# Exploring a nanobody against Veg protein

The target is Veg protein from Bacillota.

Target sequence: MTQLDLQRVRQSIKNQVGSRIKISANRGRHKFETAQGVITETYPNIFLVELEDESGKDQNKTVTFSYQDVITRDVRMMLLEN

Starting nanobody, numbered sequentially along the chain: EVQLVESGGRLVRTGGSLRLSCAASGLTSDYSEYSWFRQAPGKEREVVADIDSQFGITWHADFVKGRFTISRDNAKNTVYLQMNSLKPEDTAVYYCARSSDPDPDDYDHWGQGTQVTVSS

Structure prediction before any mutation:
């Protein structure tokens, strides 16, 4: 909601770069789609997740998410820790 | 078995404040997403605020923004809802709910509810 909230979310996610996560994203009409991957990089307004390989094709599987969407709960995530 | 127990609901005047608590017990994993819901008589249940246990990410519905604040104490497995500037339309039974999955339609445990009544 505020700049402080954005900074806290950014820092929390930056602390987990390299961690494997399950992430759900709102595709509209309350339909959430989930995927698993690794947080690879953070930038001021977005972070990158390298999705787990599903097909074996040599394709770019990196997806971006915004911290604003995390704040609005359009994107939700959990750590997949061992 | 996971249990959620809400407390703190009572009668207050318009403009007053309350702090609700949700004590969780029997947790089997370190991931939990907690939500506060409310339901007024004859109305559908609506989400008020969310917090997760891993990232500390919070969310508040627009109708409570700036007035309510969700928070957590992971050492006590307790989630709080600080309610300020209360209005009569905030009158409802408030429920704590927990999910062990980031899918928002997958709440697996609910508390019994605590009544908040805001009088003019």

All structures and binding outcomes here are predictions from a modeled interface, not measurements.

## 1. Y31W/W59I

Q: The binder's Y31 in CDR1 rests on target M78, and its W59 in CDR2 on target T72 and R73. What does Y31W/W59I do?

A: It gives a poorer predicted binder than the start, which remains the incumbent. No reliable pose emerges, so contacts cannot show which change is responsible.

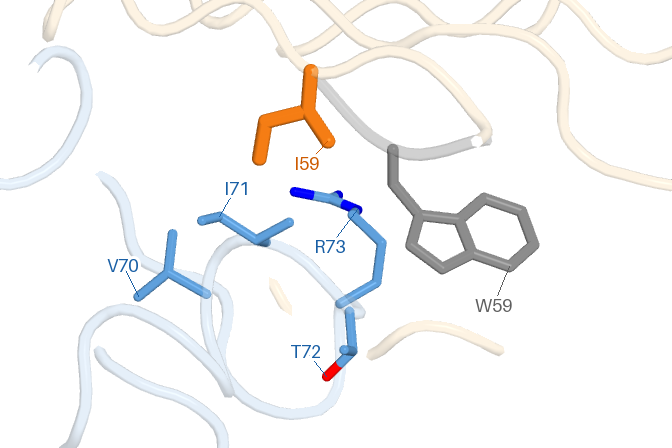
W59I near target T72 and R73, with the old side chain gray, the new one orange and target residues blue. In every panel, a dashed line is a polar contact in that particular model; the text counts only contacts that most of the models share.

## 2. E33D/D105N

Q: In CDR1, E33 forms salt bridges with target R73 and R76, while CDR3's D105 grazes target H30. How does E33D/D105N fare?

A: Predicted binding is about the same, and the incumbent stays. The shorter D33 keeps the R73 bridge and trades R76 for target M78, perhaps an even exchange. N105 remains peripheral.

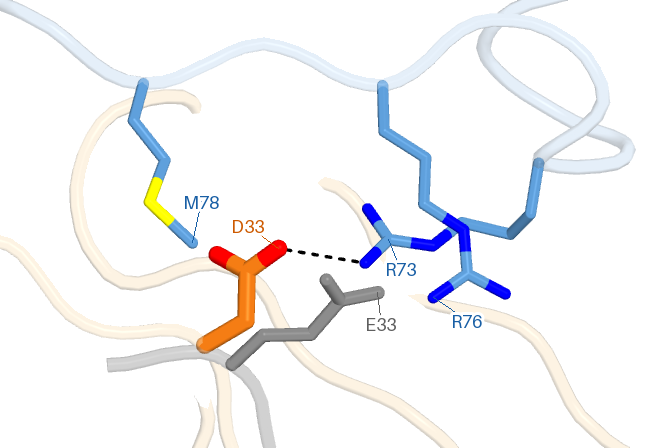
E33D with target R73, R76 and M78.

## 3. E33F

Q: What if E33F removes the binder charge that pairs with target R73 and R76?

A: The candidate is a comparable predicted binder and is not adopted. F33 lies against both arginines and target M77 and M78, suggesting that aromatic packing can offset the lost salt bridges here.

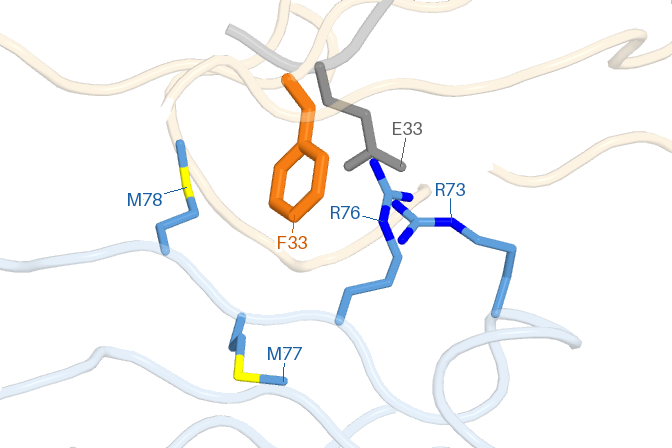
E33F with target R73, R76, M77 and M78.

## 4. I57W/T58M

Q: In CDR2, I57 touches target V9 and V70, and T58 brushes target I71. What follows from I57W/T58M?

A: A better predicted binder results, and both changes carry forward. W57 spreads across target V9, S12, I13, V70 and M77, while binder W59 gains hydrogen bonds to the target backbone at V70 and I71. The broad indole probably covers this largely helical, hydrophobic patch more fully. M58 has no lasting contact, but an indirect contribution is possible.

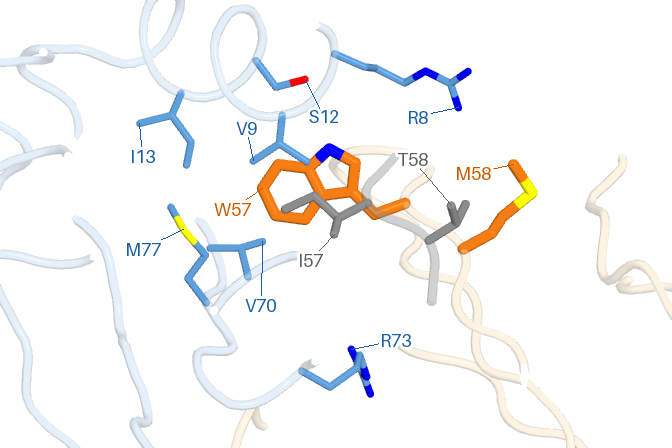
I57W/T58M with target V9, S12, I13, V70 and M77.

## 5. P102M

Q: CDR3's P102 sits on target strand residues K22, S24, R76, M77 and M78. What is the effect of P102M?

A: This is a poorer predicted binder and is dropped. M102 keeps those contacts and adds target I23, while binder W59 loses its hydrogen bond to target V70. Proline's rigidity may matter more than extra reach.

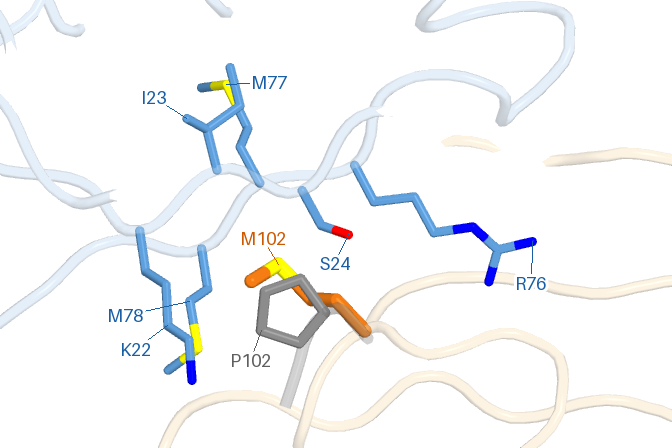
P102M amid target K22 to S24 and R76 to M78.

## 6. Y31T

Q: How does Y31T, which removes the CDR1 ring lying on target M78, compare?

A: It yields a better predicted binder, the new incumbent. T31 only skims target M78 and E81, binder H60 meets target Q3, and binder D30 no longer sits close to target E81. Less repulsion between those acids may explain the gain.

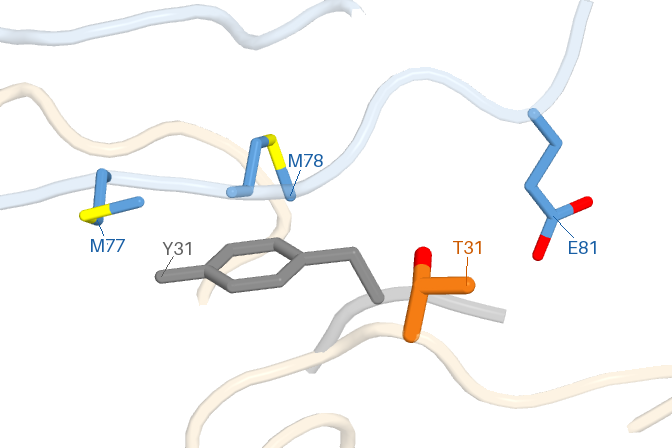
Y31T near target M77, M78 and E81.

## 7. Q54G/W57I

Q: CDR2's Q54 hydrogen-bonds to the backbone of target L79. Binder W57 covers its patch, now also touching target L4 and hydrogen-bonding to S12. What happens with Q54G/W57I?

A: The candidate is a poorer predicted binder, so the incumbent stands. The pose shifts, G54 loses the backbone bond, and I57 gives up target L4, M77 and the S12 bond. Binder W59 loses its backbone bonds too. Smaller side chains probably anchor CDR2 less well.

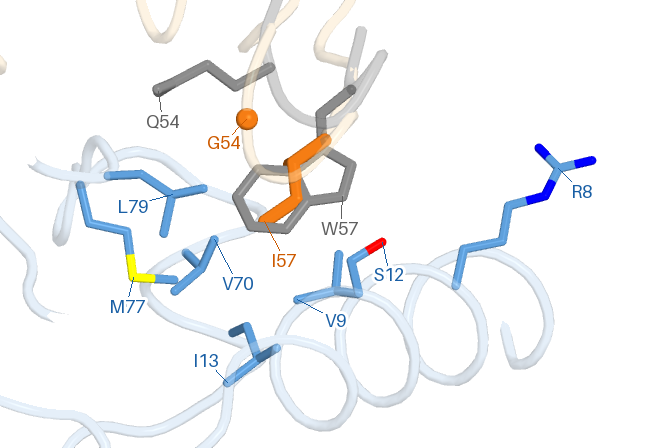
Q54G/W57I with target V9, S12, V70, M77 and L79.

## 8. E33F/S100D

Q: Binder E33 now bridges only to target R73, and CDR3's S100 grazes target M78. Where does E33F/S100D lead?

A: It leads to a poorer predicted binder, which is set aside. F33 meets target R76 and M78, and D100 stays marginal. Binder D50 gains a bridge to target R76, but this may not repay the lost R73 bridge and the tryptophans' lost contact with target L4.

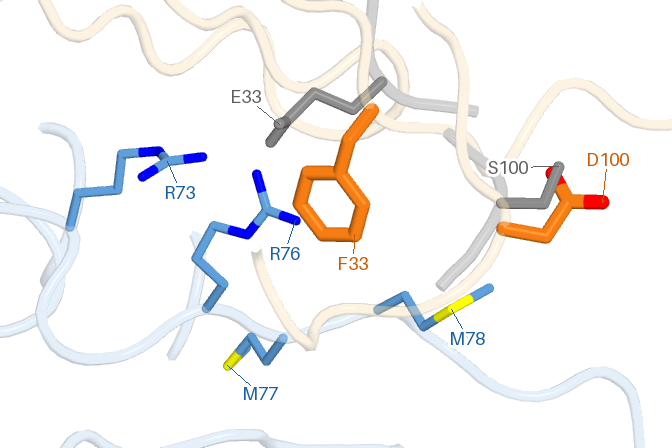
E33F/S100D near target R73, R76 and M78.

## 9. P102L/D103M

Q: Binder P102 lies across the target strands, and neighboring D103 lightly touches target S24. What comes of P102L/D103M?

A: A far poorer predicted binder emerges, and neither change is kept. There is no dependable pose to inspect, though losing proline may unsettle CDR3.

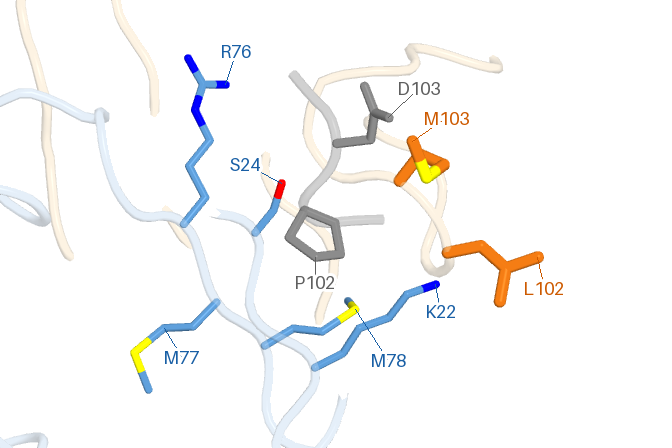
P102L/D103M laid onto the incumbent's pose, near target K22, S24 and R76 to M78.

## 10. S100T/D101T

Q: In CDR3, S100 skims target M78 and D101 forms a salt bridge with target K22. What about S100T/D101T?

A: The incumbent stays, as this is a much poorer predicted binder. Both threonines merely brush M78. A neutral T101 cannot replace the charge pairing with K22, the likeliest cause, although the changes are not tested separately.

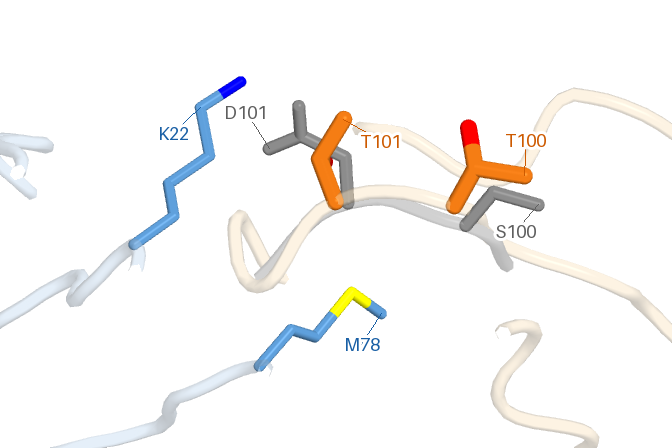
S100T/D101T with target K22 and M78.

## 11. F55Y/P102A

Q: CDR2's F55 contacts target M77 and L79, while binder P102 rests on the strands. How does F55Y/P102A perform?

A: It is a far poorer predicted binder and is discarded. No convincing pose is found. Burying a new hydroxyl or loosening CDR3 could each be costly.

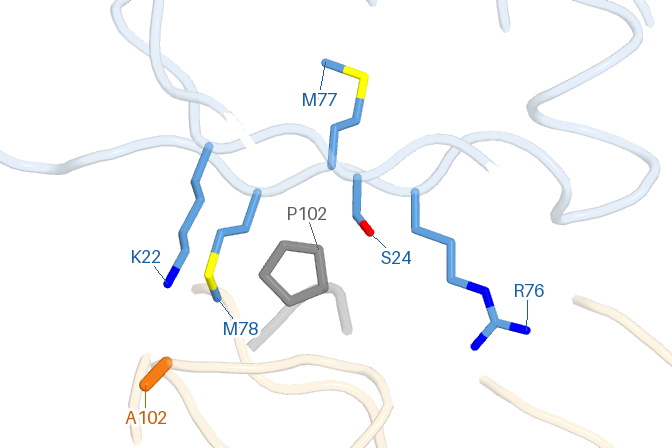
P102A overlaid on the incumbent's pose, beside target K22, S24 and R76 to M78.

## 12. P102D/P104E

Q: Binder P102's partners include target K22 and R76, and CDR3's P104 leans on target F32 and R76. What do the acids of P102D/P104E bring?

A: They make a much poorer predicted binder and are not retained. Its placement is uncertain, but nearby positive charges apparently cannot compensate for losing the prolines' shape and nonpolar surface.

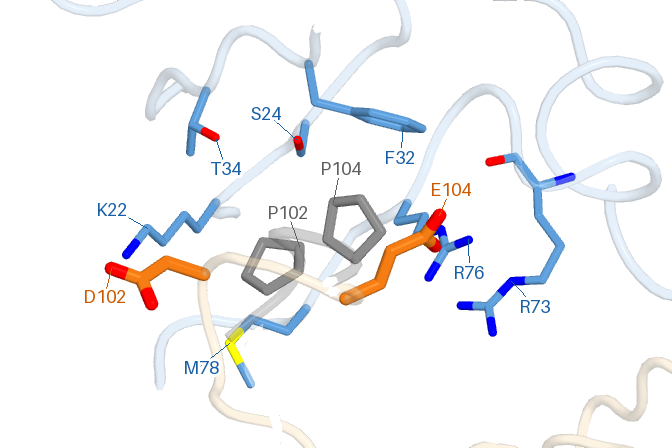
P102D/P104E placed on the incumbent's pose, with target K22, F32, R73 and R76.

## 13. S100K/P104L

Q: With binder S100 just reaching target M78, and binder P104 against target F32 and R76, what does S100K/P104L do?

A: The result is a far poorer predicted binder, also dropped. Without a trustworthy pose, the added charge, extra bulk and lost proline all remain possible causes.

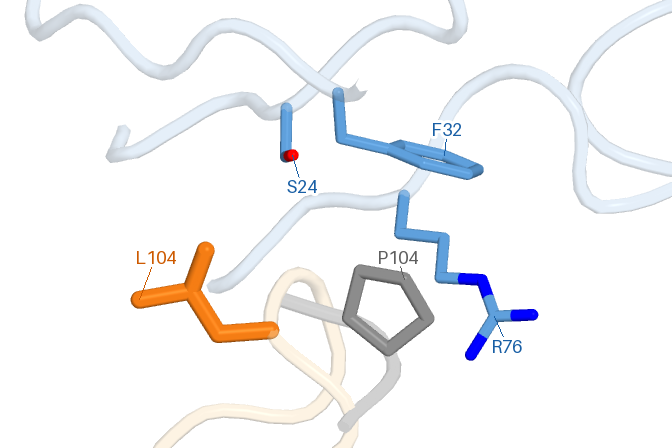
P104L superimposed on the incumbent's pose, near target S24, F32 and R76.

## 14. D103N

Q: Binder D103 makes only glancing contact with target S24. What happens when D103N removes its charge?

A: The candidate is a poorer predicted binder, so D103 stays. N103 grazes target S24, F32 and T34, contacts that do not explain the decline.

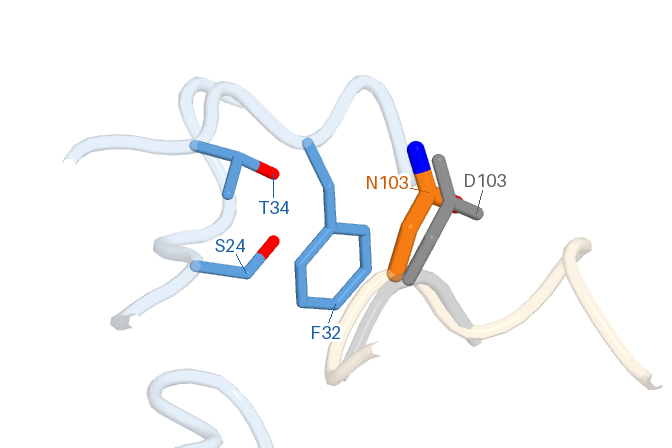
D103N with target S24, F32 and T34.

## 15. E33F

Q: How does E33F alone fare in this incumbent, where binder E33 pairs with target R73?

A: Here it gives a poorer predicted binder and is not kept. F33 touches only target M78, and the binder's W57 and W59 lose target L4. The ring packs less extensively than in candidate 3, perhaps too little to replace the salt bridge.

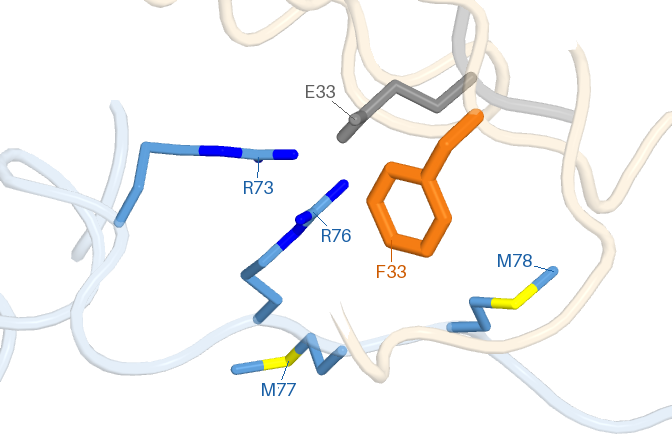
E33F beside target R73, R76, M77 and M78.

## 16. W57V/S100M

Q: Binder W57 spans the patch around target V9, I13 and V70, while binder S100 brushes target M78. What follows from W57V/S100M?

A: A far poorer predicted binder follows, leaving the incumbent in place. No pose is reliable. Valine may be too small for the patch, though M100 could also contribute.

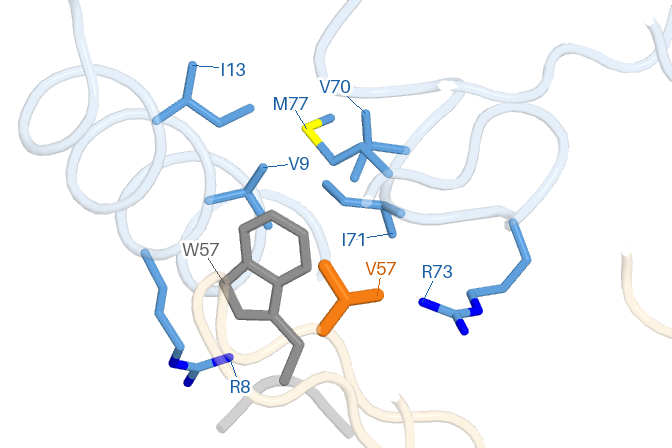
W57V laid onto the incumbent's pose, with target V9, I13, V70 and M77.

## 17. E33F/D52N

Q: Binder E33 bridges to target R73, and CDR2's D52 has no persistent target contact. How does E33F/D52N compare?

A: It is a better predicted binder and becomes the incumbent. F33 rests on target R76, and N52 hydrogen-bonds to the backbone of target M77. Binder D50 regains its R76 bridge, though W59 loses its backbone bonds. Since E33F alone sets the same incumbent back, D52N appears decisive alongside F33, probably because an amide can donate a hydrogen bond that a carboxylate cannot.

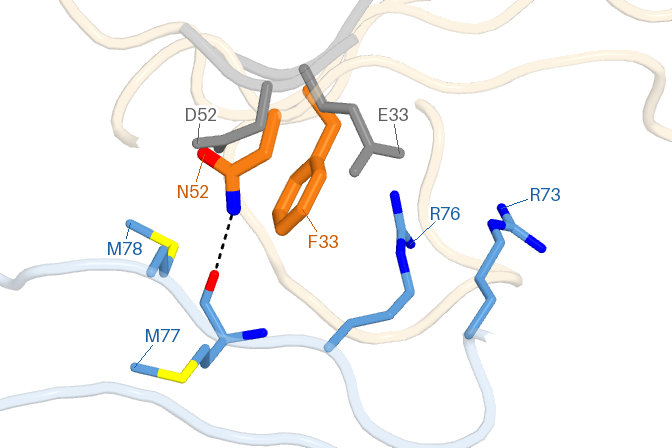
E33F/D52N with target R73, R76, M77 and M78.

## 18. Q54G/W57I

Q: Binder Q54 now touches target M78 while bonding to the L79 backbone, and binder W57 still covers its patch. What does Q54G/W57I do in this setting?

A: It produces a far poorer predicted binder and is rejected. G54 loses the hydrogen bond, and I57 falls short of target M77. These losses echo candidate 7, suggesting that at least one of them matters.

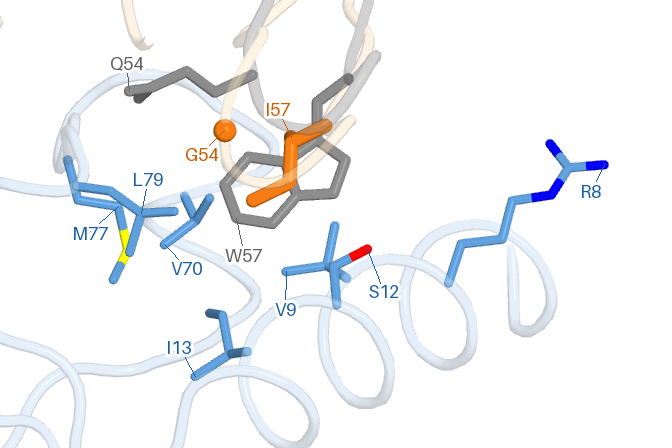
Q54G/W57I near target V9, I13, V70, M77 and L79.

## 19. D30S

Q: CDR1's D30 has no stable contact with the target. What is the effect of D30S?

A: Predicted binding is essentially unchanged, and the incumbent stays. S30 also finds no lasting partner, plausibly because this position now lies outside the interface.

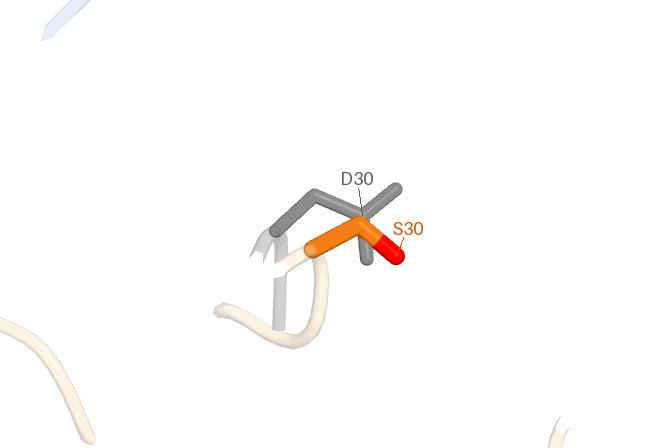
D30S, with no target residue close enough to be drawn.

## What the target wants

The best design is candidate 17, carrying Y31T/E33F/D52N/I57W/T58M. It is a far better predicted binder than the start, with a moderately confident modeled interface.

Final sequence: EVQLVESGGRLVRTGGSLRLSCAASGLTSDTSFYSWFRQAPGKEREVVADINSQFGWMWHADFVKGRFTISRDNAKNTVYLQMNSLKPEDTAVYYCARSSDPDPDDYDHWGQGTQVTVSS

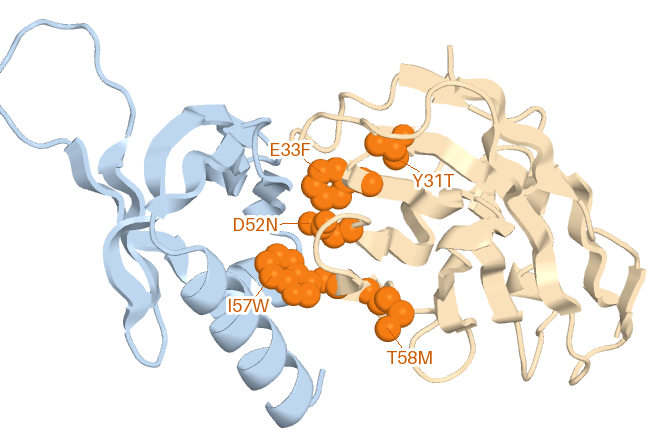
The final complex, with the target pale blue, the binder pale orange and side chains that differ from the start as orange spheres.

In the binder's CDR2, the predictions favor large aromatics: W57 over target V9, I13, V70 and M77, F55 against target M77 and L79, and W59 on target T72 and R73. The amides N52 and Q54 suit the target backbone at M77 and L79.

They also favor binder acids facing positive partners, D50 with target R73 and R76 and D101 with target K22, and rigid CDR3 prolines at 102 and 104 on the target strands. In CDR1, threonine is preferred to tyrosine at 31, while F33 is favored only together with N52.

The predictions argue against replacing those prolines, neutralizing binder D101 or D103, or shrinking Q54 and W57, although much of that evidence comes from paired changes.